Q: The target is the bacterial [ribosomal protein bS18]-alanine N-acetyltransferase, with this sequence: MVDLGPDHLPRLMEIERRSFASPWREGDFLYWFGFTGALCLGWAEADGLVAYALGYRRDQSFHLTSLAVVPERRRQGVAWTLLQRVLRWAADQGATRCTLEVRATNGAALRLYARAGFRQMERRAGYYEDPPDDGVIMEIEIL

The starting design is a 65-residue minibinder: MTLREVAERLAEDIEERNGPEEARRLVERFLEEPTEENWRALANYMFEHLASSVMGLSRPGEQAV

The two are predicted to dock like this:
Amino acid sequence: MVDLGPDHLPRLMEIERRSFASPWREGDFLYWFGFTGALCLGWAEADGLVAYALGYRRDQSFHLTSLAVVPERRRQGVAWTLLQRVLRWAADQGATRCTLEVRATNGAALRLYARAGFRQMERRAGYYEDPPDDGVIMEIEIL
Amino acid sequence: MTLREVAERLAEDIEERNGPEEARRLVERFLEEPTEENWRALANYMFEHLASSVMGLSRPGEQAV
Repeated sequence: MVDLGPDHLPRLMEIERRSFASPWREGDFLYWFGFTGALCLGWAEADGLVAYALGYRRDQSFHLTSLAVVPERRRQGVAWTLLQRVLRWAADQGATRCTLEVRATNGAALRLYARAGFRQMERRAGYYEDPPDDGVIMEIEIL
Repeated sequence: MTLREVAERLAEDIEERNGPEEARRLVERFLEEPTEENWRALANYMFEHLASSVMGLSRPGEQAV
């Protein structure tokens, strides 16, 4: 596991483009580096970064903003390992909850979060635009 | 990419979006005096005040797992 910094931007952008219809732009990543309330965690292998997680703490809650694995490493426990590290970091920072949004059609992510103990708190119609999708708001208590 | 190059791109993005005066001031301060303290002040401001609406940081969460 590695802490992400500006040197990882080219590879982060590559993972974004391969993963999402509306990938983040370079400017969208720039605020994460150096913010002490942020978690910027990567999984690096010999061939470079294969996954990342981004989130931030606000008050007593931790919000997981993004979790991405390169296509060739999906369904191999990488996302699970990152998620466990995210939850440990949040607990170490004193957060009592972790929240996230996930596409209602993202079956793999929904199963991952349910396995970890996240519960659905809300479903928001049309929460996502590209492509259109409902959003499921999920939460886990960390205590 | 260096933090100076990152800040220069942030300055362009803030200008293009007609971002808040405080964001402009913080990025300019870092460019004039590129210390870790000035970088942290910029980053903290952006996360606390602008994540949701001005810079696009509050996009819905995405997963590719």

What is the site like?

A: One part of it is a target helix bearing Leu30, Tyr31 and Trp32 alongside charged Arg25, Glu26 and Asp28. Another includes the strand from Thr65 to Val69, loop aromatics such as Phe20 and Trp24, and a helix carrying Ala109 and Tyr113. All structures are computed, and effects on binding come from a model's rating of the interface rather than from measurement.

Q: The first binder mutant has valine in place of Met1, tryptophan in place of Phe47, lysine in place of Gly61 and glutamine in place of Glu62. How does it fare?

A: The model cannot place the starting design reliably, so the old contacts are unknown. Predicted affinity is lower. The mutant's position is uncertain too, leaving no structural explanation.

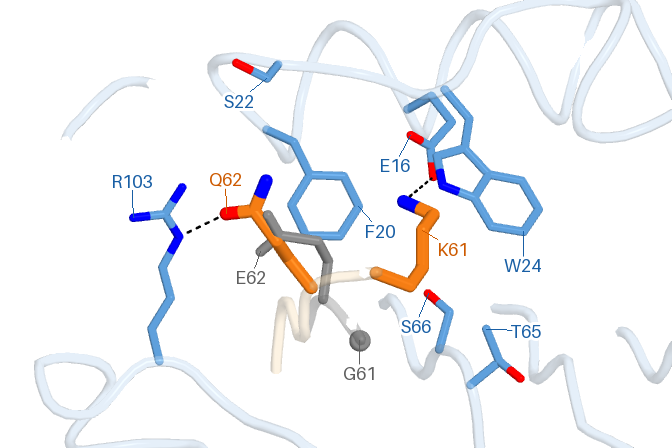
Binder changes to Gln62 and Lys61 are shown with target Glu16, Trp24 and Thr65, with old side chains gray, new ones orange and target residues blue. Each close-up shows one of several predicted models, with close polar atoms joined by dashes; only those that persist from model to model count as bonds in the text.

Q: What about isoleucine in place of Pro60 and lysine in place of Ala64?

A: Neither original tail residue has known partners. The mutant is about level by the score and still lacks a settled position, so the start remains the working design.

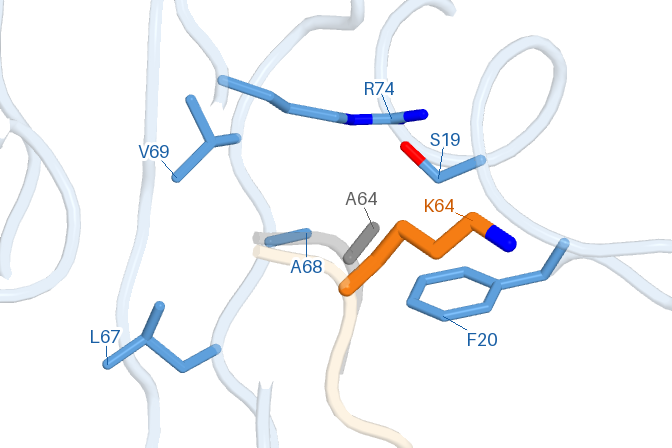
The change to binder Lys64, with target Ser19, Phe20 and Arg74.

Q: And serine in place of Arg40, tyrosine in place of Phe47, leucine in place of Glu48 and glutamate in place of Ala64?

A: The first three sit in the binder's third helix, and none of the four has dependable contacts. This mutant is less likely to bind, by the model, with no trustworthy complex to say why.

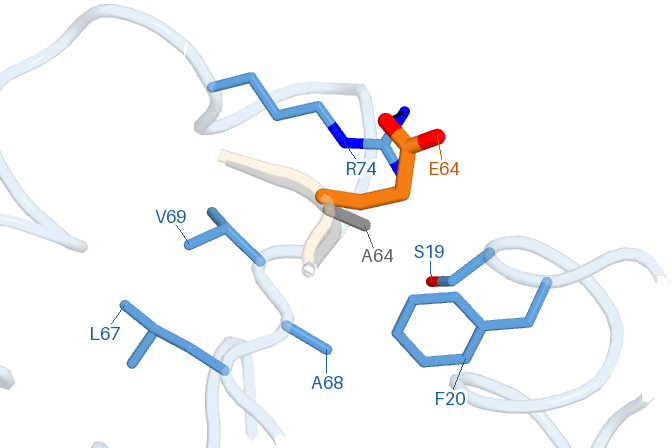
The change to binder Glu64, with target Ser19, Phe20 and Arg74.

Q: What happens with serine in place of Ala43, histidine in place of Glu62, valine in place of Gln63 and arginine in place of Ala64?

A: The old contacts, in the third helix and tail strand, are again unknown. Predicted affinity is higher, and this becomes the working design.

A defined complex appears. Binder His62 and Arg64 pair their backbones with the target strand at Thr65, Leu67 and Val69. The histidine also hydrogen-bonds to target Glu16 and Trp24, and the arginine to the backbone of target Ser19. Binder Val63 nestles against target Leu67 and Ala109, while Ser43 only grazes the target. The tail probably anchors the binder by extending the target's sheet, though no single change can take the credit.

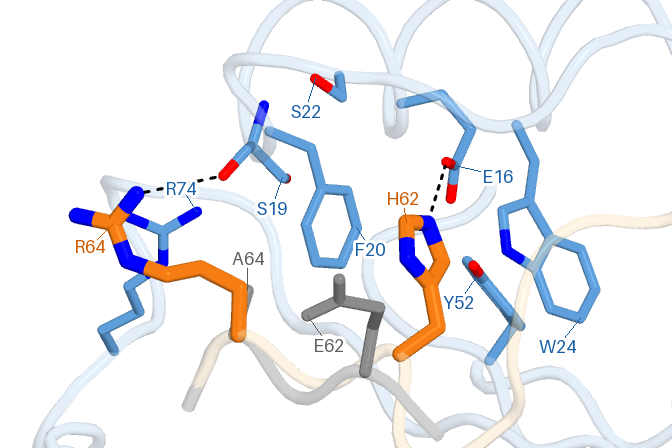
Changes to binder His62 and Arg64, with target Glu16, Ser19, Phe20, Trp24 and Arg74.

Q: Does serine in place of Thr2 matter?

A: Thr2, in the binder's opening loop, has no lasting contact. Predicted affinity is essentially unchanged, and the change is not kept. Serine finds no partner either, though binder Leu50 loses touch with target Phe35.

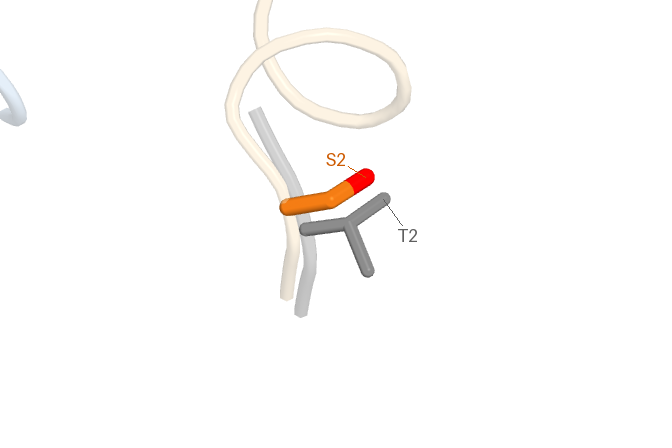
The change to binder Ser2, with no target residue nearby.

Q: And asparagine in place of His49?

A: This third-helix histidine holds nothing on the target steadily. The two designs roughly tie by the score, so histidine stays. Asparagine is equally unengaged, and the same Leu50 contact disappears, suggesting it matters little.

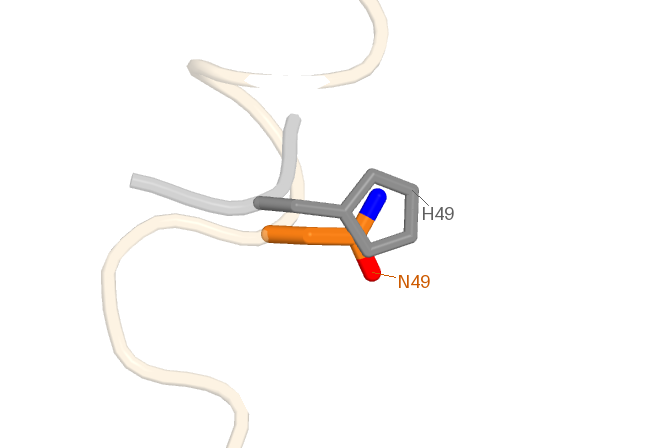
The change to binder Asn49, with no target residue in range.

Q: How about asparagine in place of Asp13 with serine in place of Pro60?

A: Asp13, in the binder's first helix, touches target Gly27 and hydrogen-bonds to Tyr31. Binder Pro60 rests on target His63 and Glu101, its backbone bonding to Tyr128. The mutant is inferior by the score, and its placement becomes uncertain. Losing either the charge or proline's rigidity could be responsible.

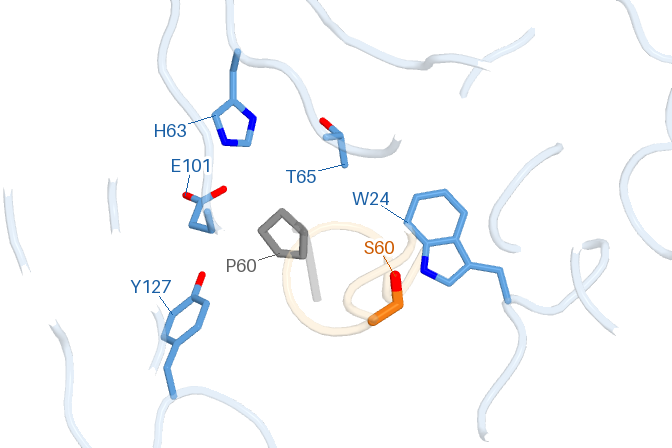
The change to binder Ser60, overlaid on the earlier pose with target His63, Glu101 and Tyr127.

Q: Suppose asparagine in place of Asp13 comes with lysine in place of Arg17?

A: Binder Arg17, a turn along from Asp13, forms a salt bridge with target Asp28, close to target Arg25. Binding is less likely, by the model. No reliable complex remains, hinting that even conservative changes can upset this polar patch.

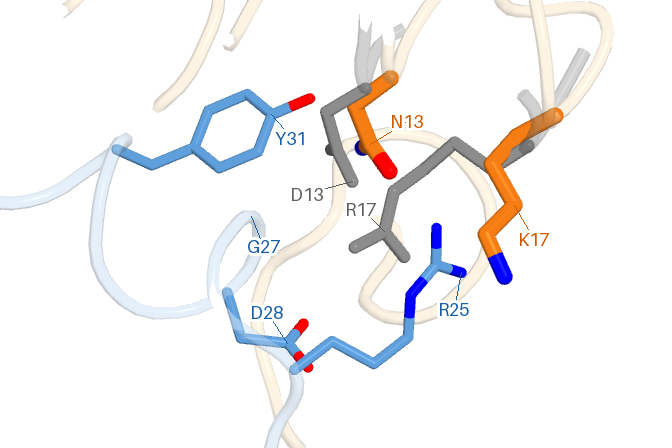
Changes to binder Lys17 and Asn13, overlaid on the earlier pose with target Arg25, Asp28 and Tyr31.

Q: What does leucine in place of Arg64 do?

A: Besides its backbone pairing and its bond to target Ser19, the arginine lies against target Phe20 and Arg74. Predicted affinity is lower, and the model no longer settles on a position. Since leucine could offer the same backbone bonds, arginine's long, polar side chain appears to matter despite the neighboring positive charge.

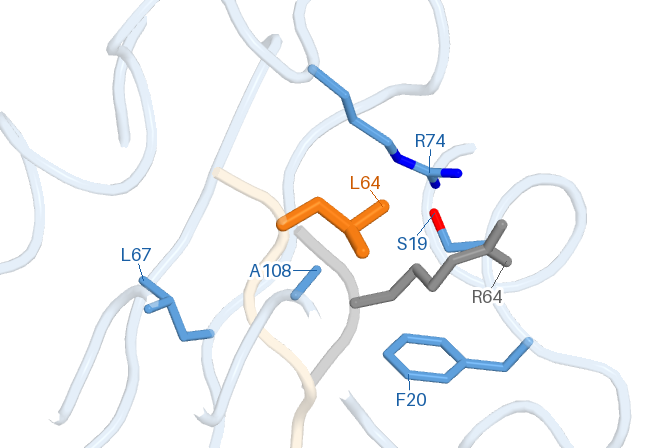
The change to binder Leu64, overlaid on the earlier pose with target Ser19, Phe20 and Arg74.

Q: And asparagine in place of Asp13 with aspartate in place of Ser43?

A: Binder Asp13 bonds to target Tyr31, while binder Ser43 brushes target Gly34 and Phe35. By the score this is inferior, and the docking is again unclear. Asn13 is common to three setbacks, which is suggestive, but it never appears alone.

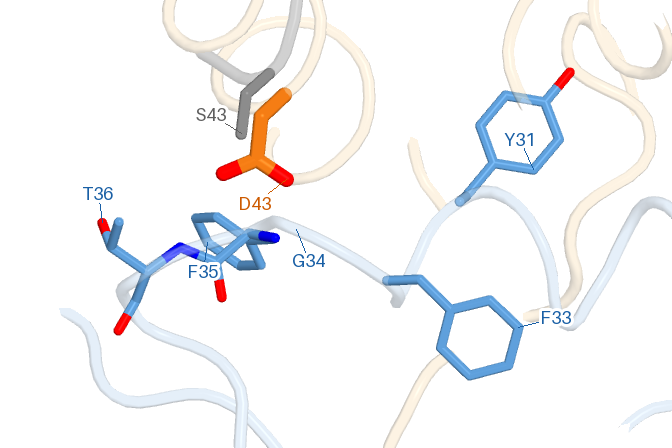
The change to binder Asp43, overlaid on the earlier pose with target Tyr31, Gly34 and Phe35.

Q: What about leucine in place of Gly19 and isoleucine in place of Val54?

A: Both sit in binder loops without stable target contacts. Predicted affinity is much higher, and both changes join the working design.

Neither new side chain engages the target steadily. Elsewhere, binder Leu10, Arg17 and Trp39 gain contacts with target Gly27, Arg25 and Pro6 respectively, while binder Phe47 and Leu50 lose some. The helices may seat differently, but the contacts do not explain so large a gain.

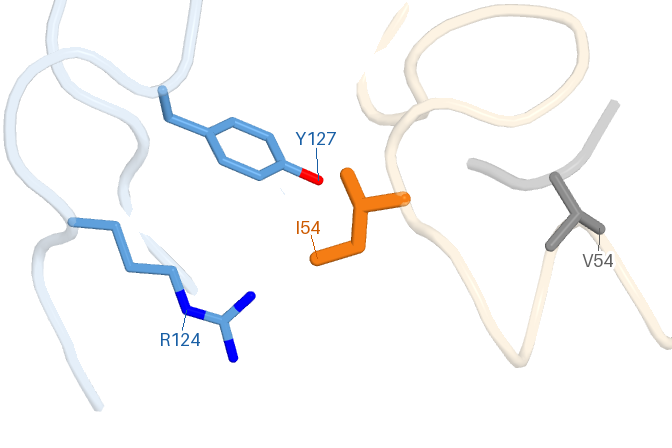
The change to binder Ile54, with the old binder overlaid on the new pose and target Arg124 and Tyr127 drawn.

Q: How does methionine in place of Leu10 fare with lysine in place of Arg17?

A: First-helix Leu10 fits against target Gly27, Leu30 and Tyr31, and binder Arg17 pairs with target Asp28. The mutant is far less likely to bind, by the model. Methionine keeps only Tyr31, lysine has no steady partner, and binder Asp13 loses its salt bridge to target Arg25. Both packing and charge pairing seem to suffer.

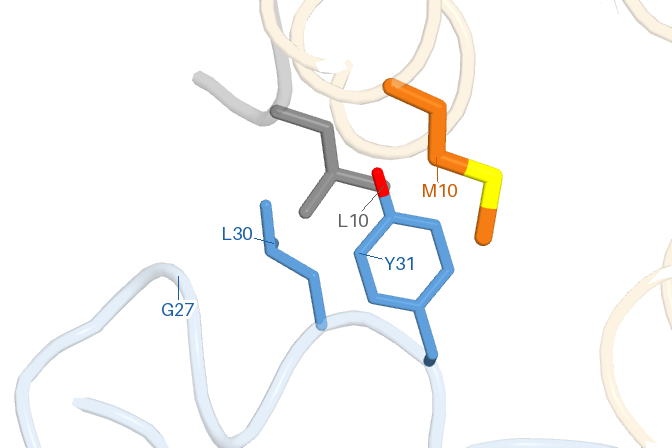
The change to binder Met10, with target Gly27, Leu30 and Tyr31.

Q: Consider alanine in place of Leu10, leucine in place of Arg40, tryptophan in place of Met46 and serine in place of Gly61.

A: Leu10 sits on the target helix as before. Binder Arg40 skims target Phe33 through Thr36, Met46 meets target Tyr31, and Gly61's backbone bonds to target Tyr128. The result is far inferior by the score.

Serine adds hydrogen bonds to target His63 and Glu101, and tryptophan retains Tyr31, but the new alanine and leucine scarcely reach the target. Binder Val6 and Arg9 also leave target Leu30, so a loosened first helix may outweigh the added bonds.

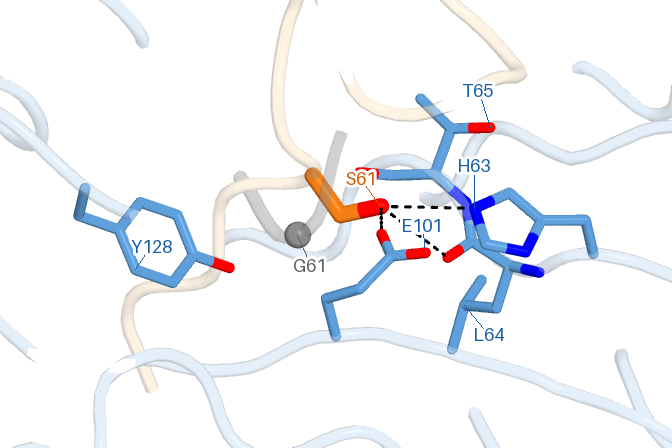
The change to binder Ser61, with target His63, Thr65 and Glu101.

Q: And tryptophan in place of Glu16 with glutamate in place of Asn44?

A: Binder Glu16 makes a salt bridge with target Arg25, and binder Asn44 hydrogen-bonds to target Thr36. Predicted affinity is lower. Tryptophan merely brushes target Tyr31 and glutamate leans on target Phe35, apparently a poor exchange for matched polar partners.

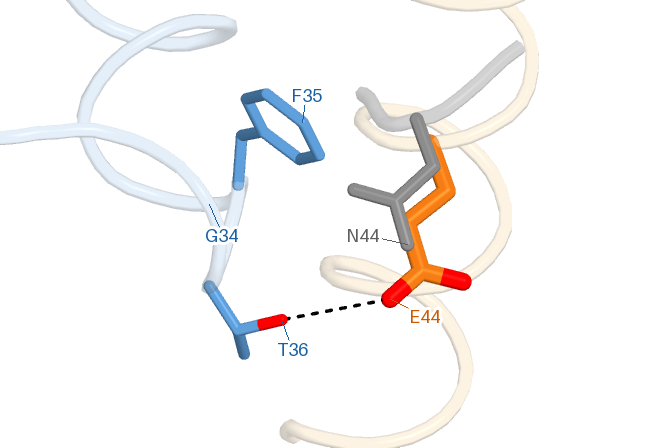
The change to binder Glu44, with target Gly34, Phe35 and Thr36.

Q: What of alanine in place of Leu10, tyrosine in place of Ser43, phenylalanine in place of Leu57 and glutamine in place of Arg64?

A: The first three all touch target Tyr31, with Ser43 now bonding to its backbone, while Arg64 holds the target strand and Ser19. By the model, binding is far less likely. No dependable complex emerges, perhaps because both parts of the interface are disturbed at once.

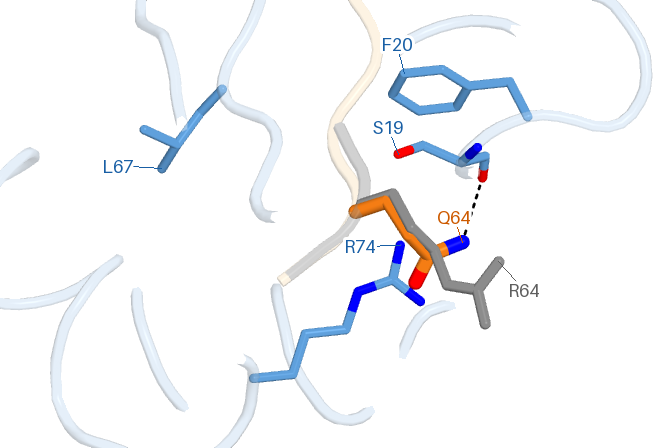
The change to binder Gln64, with target Ser19, Phe20 and Arg74.

Q: What does glycine in place of Ala7 do?

A: Ala7 lies in the binder's first helix with no persistent target contact. The mutant is superior by the score and becomes the working design. Glycine has no steady contact either, and binder Gly61 loses its bond to target Tyr128. Glycine usually destabilizes helices, and the contacts leave this gain unexplained.

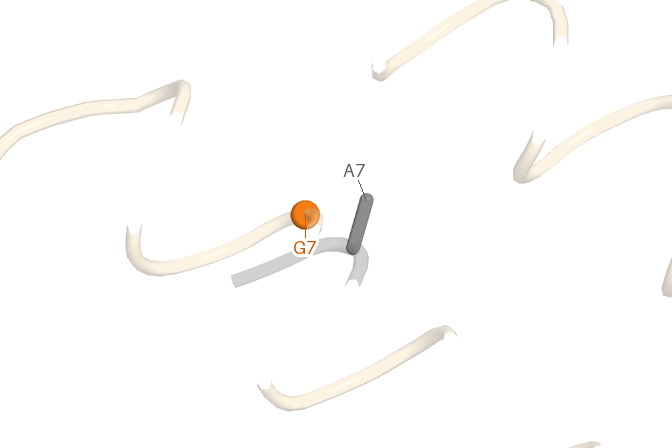
The change to binder Gly7, with no target residue nearby.

Q: How about methionine in place of Ile54 and threonine in place of Val63?

A: In the working design Ile54 now touches target Tyr31, and Val63 lies against target Leu67 and Ala109. Predicted affinity is much lower.

Methionine holds no contact. Threonine hydrogen-bonds to target Tyr113 but gives up Leu67, and binder residues 59 to 61 lose hydrogen bonds to the target. Lost nonpolar packing at either position could contribute.

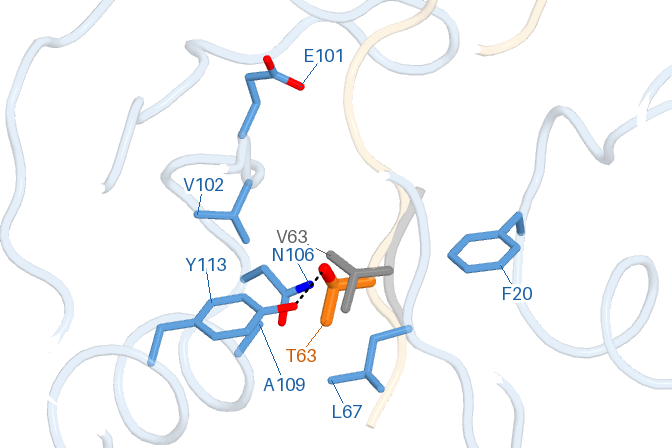
The change to binder Thr63, with target Leu67, Ala109 and Tyr113.

Q: And alanine in place of Phe47?

A: This third-helix ring sits among target Tyr31, Trp32 and Phe35. Without it the design is less likely to bind, by the model. Alanine reaches only Phe35, and binder Ile54 slips off Tyr31, suggesting that phenylalanine usefully fills this aromatic patch.

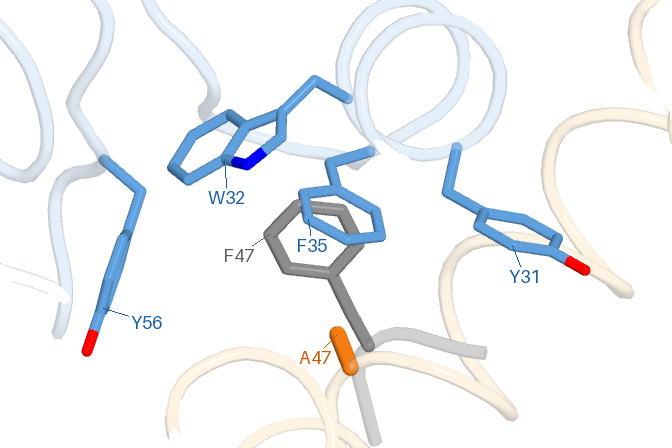
The change to binder Ala47, with target Tyr31, Trp32 and Phe35.

Q: What happens with glutamine in place of Val63 and glutamate in place of Arg64?

A: Valine contacts target Leu67 and Ala109, and arginine lies along target Ser19, Phe20 and Arg74. The pair is inferior by the score.

Glutamate gains a salt bridge with target Arg74, and glutamine bonds to target Tyr113. Yet, as in the threonine mutant, the packing against Leu67 and hydrogen bonds from binder residues 59 to 61 vanish. The new polar contacts probably fail to repay those losses.

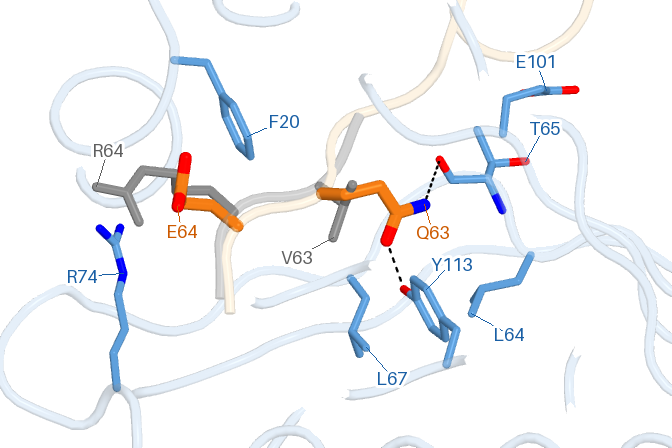
Changes to binder Glu64 and Gln63, with target Leu67, Arg74 and Tyr113.

Q: Which design comes out best overall?

A: The one carrying Gly7, Leu19, Ser43, Ile54, His62, Val63 and Arg64. Its predicted affinity is much higher than the start's, and its interface is confidently modelled: MTLREVGERLAEDIEERNLPEEARRLVERFLEEPTEENWRALSNYMFEHLASSIMGLSRPGHVRV

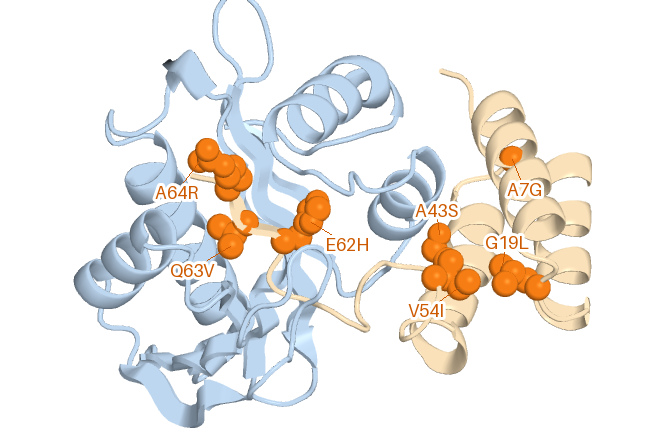
The final complex, with the target pale blue, the binder pale orange and side chains that differ from the start as orange spheres.

Q: So what does this target want from a binder?

A: The predictions favor two anchors. One is a tail strand paired with target Thr65 to Val69, carrying hydrogen-bonding His62, nonpolar Val63 and long, polar Arg64.

The other surrounds target Tyr31, with hydrophobic binder Leu10, Trp39, Met46, Phe47 and Ile54 covering that helix, and small, polar Ser43 bonding to its backbone. At the rim, binder Asp13 and Glu16 pair with target Arg25, binder Arg17 with target Asp28, and binder Asn44 with target Thr36. Away from the contacts, the model favors binder Gly7, and Leu19 in company with Ile54, for unclear reasons.

Single changes argue against alanine at binder position 47 and leucine at 64. Combined changes argue, less directly, against replacing Leu10, altering the rim's charged residues or making position 63 polar. Extra hydrogen bonds or salt bridges are not favored here when they come at the cost of existing packing.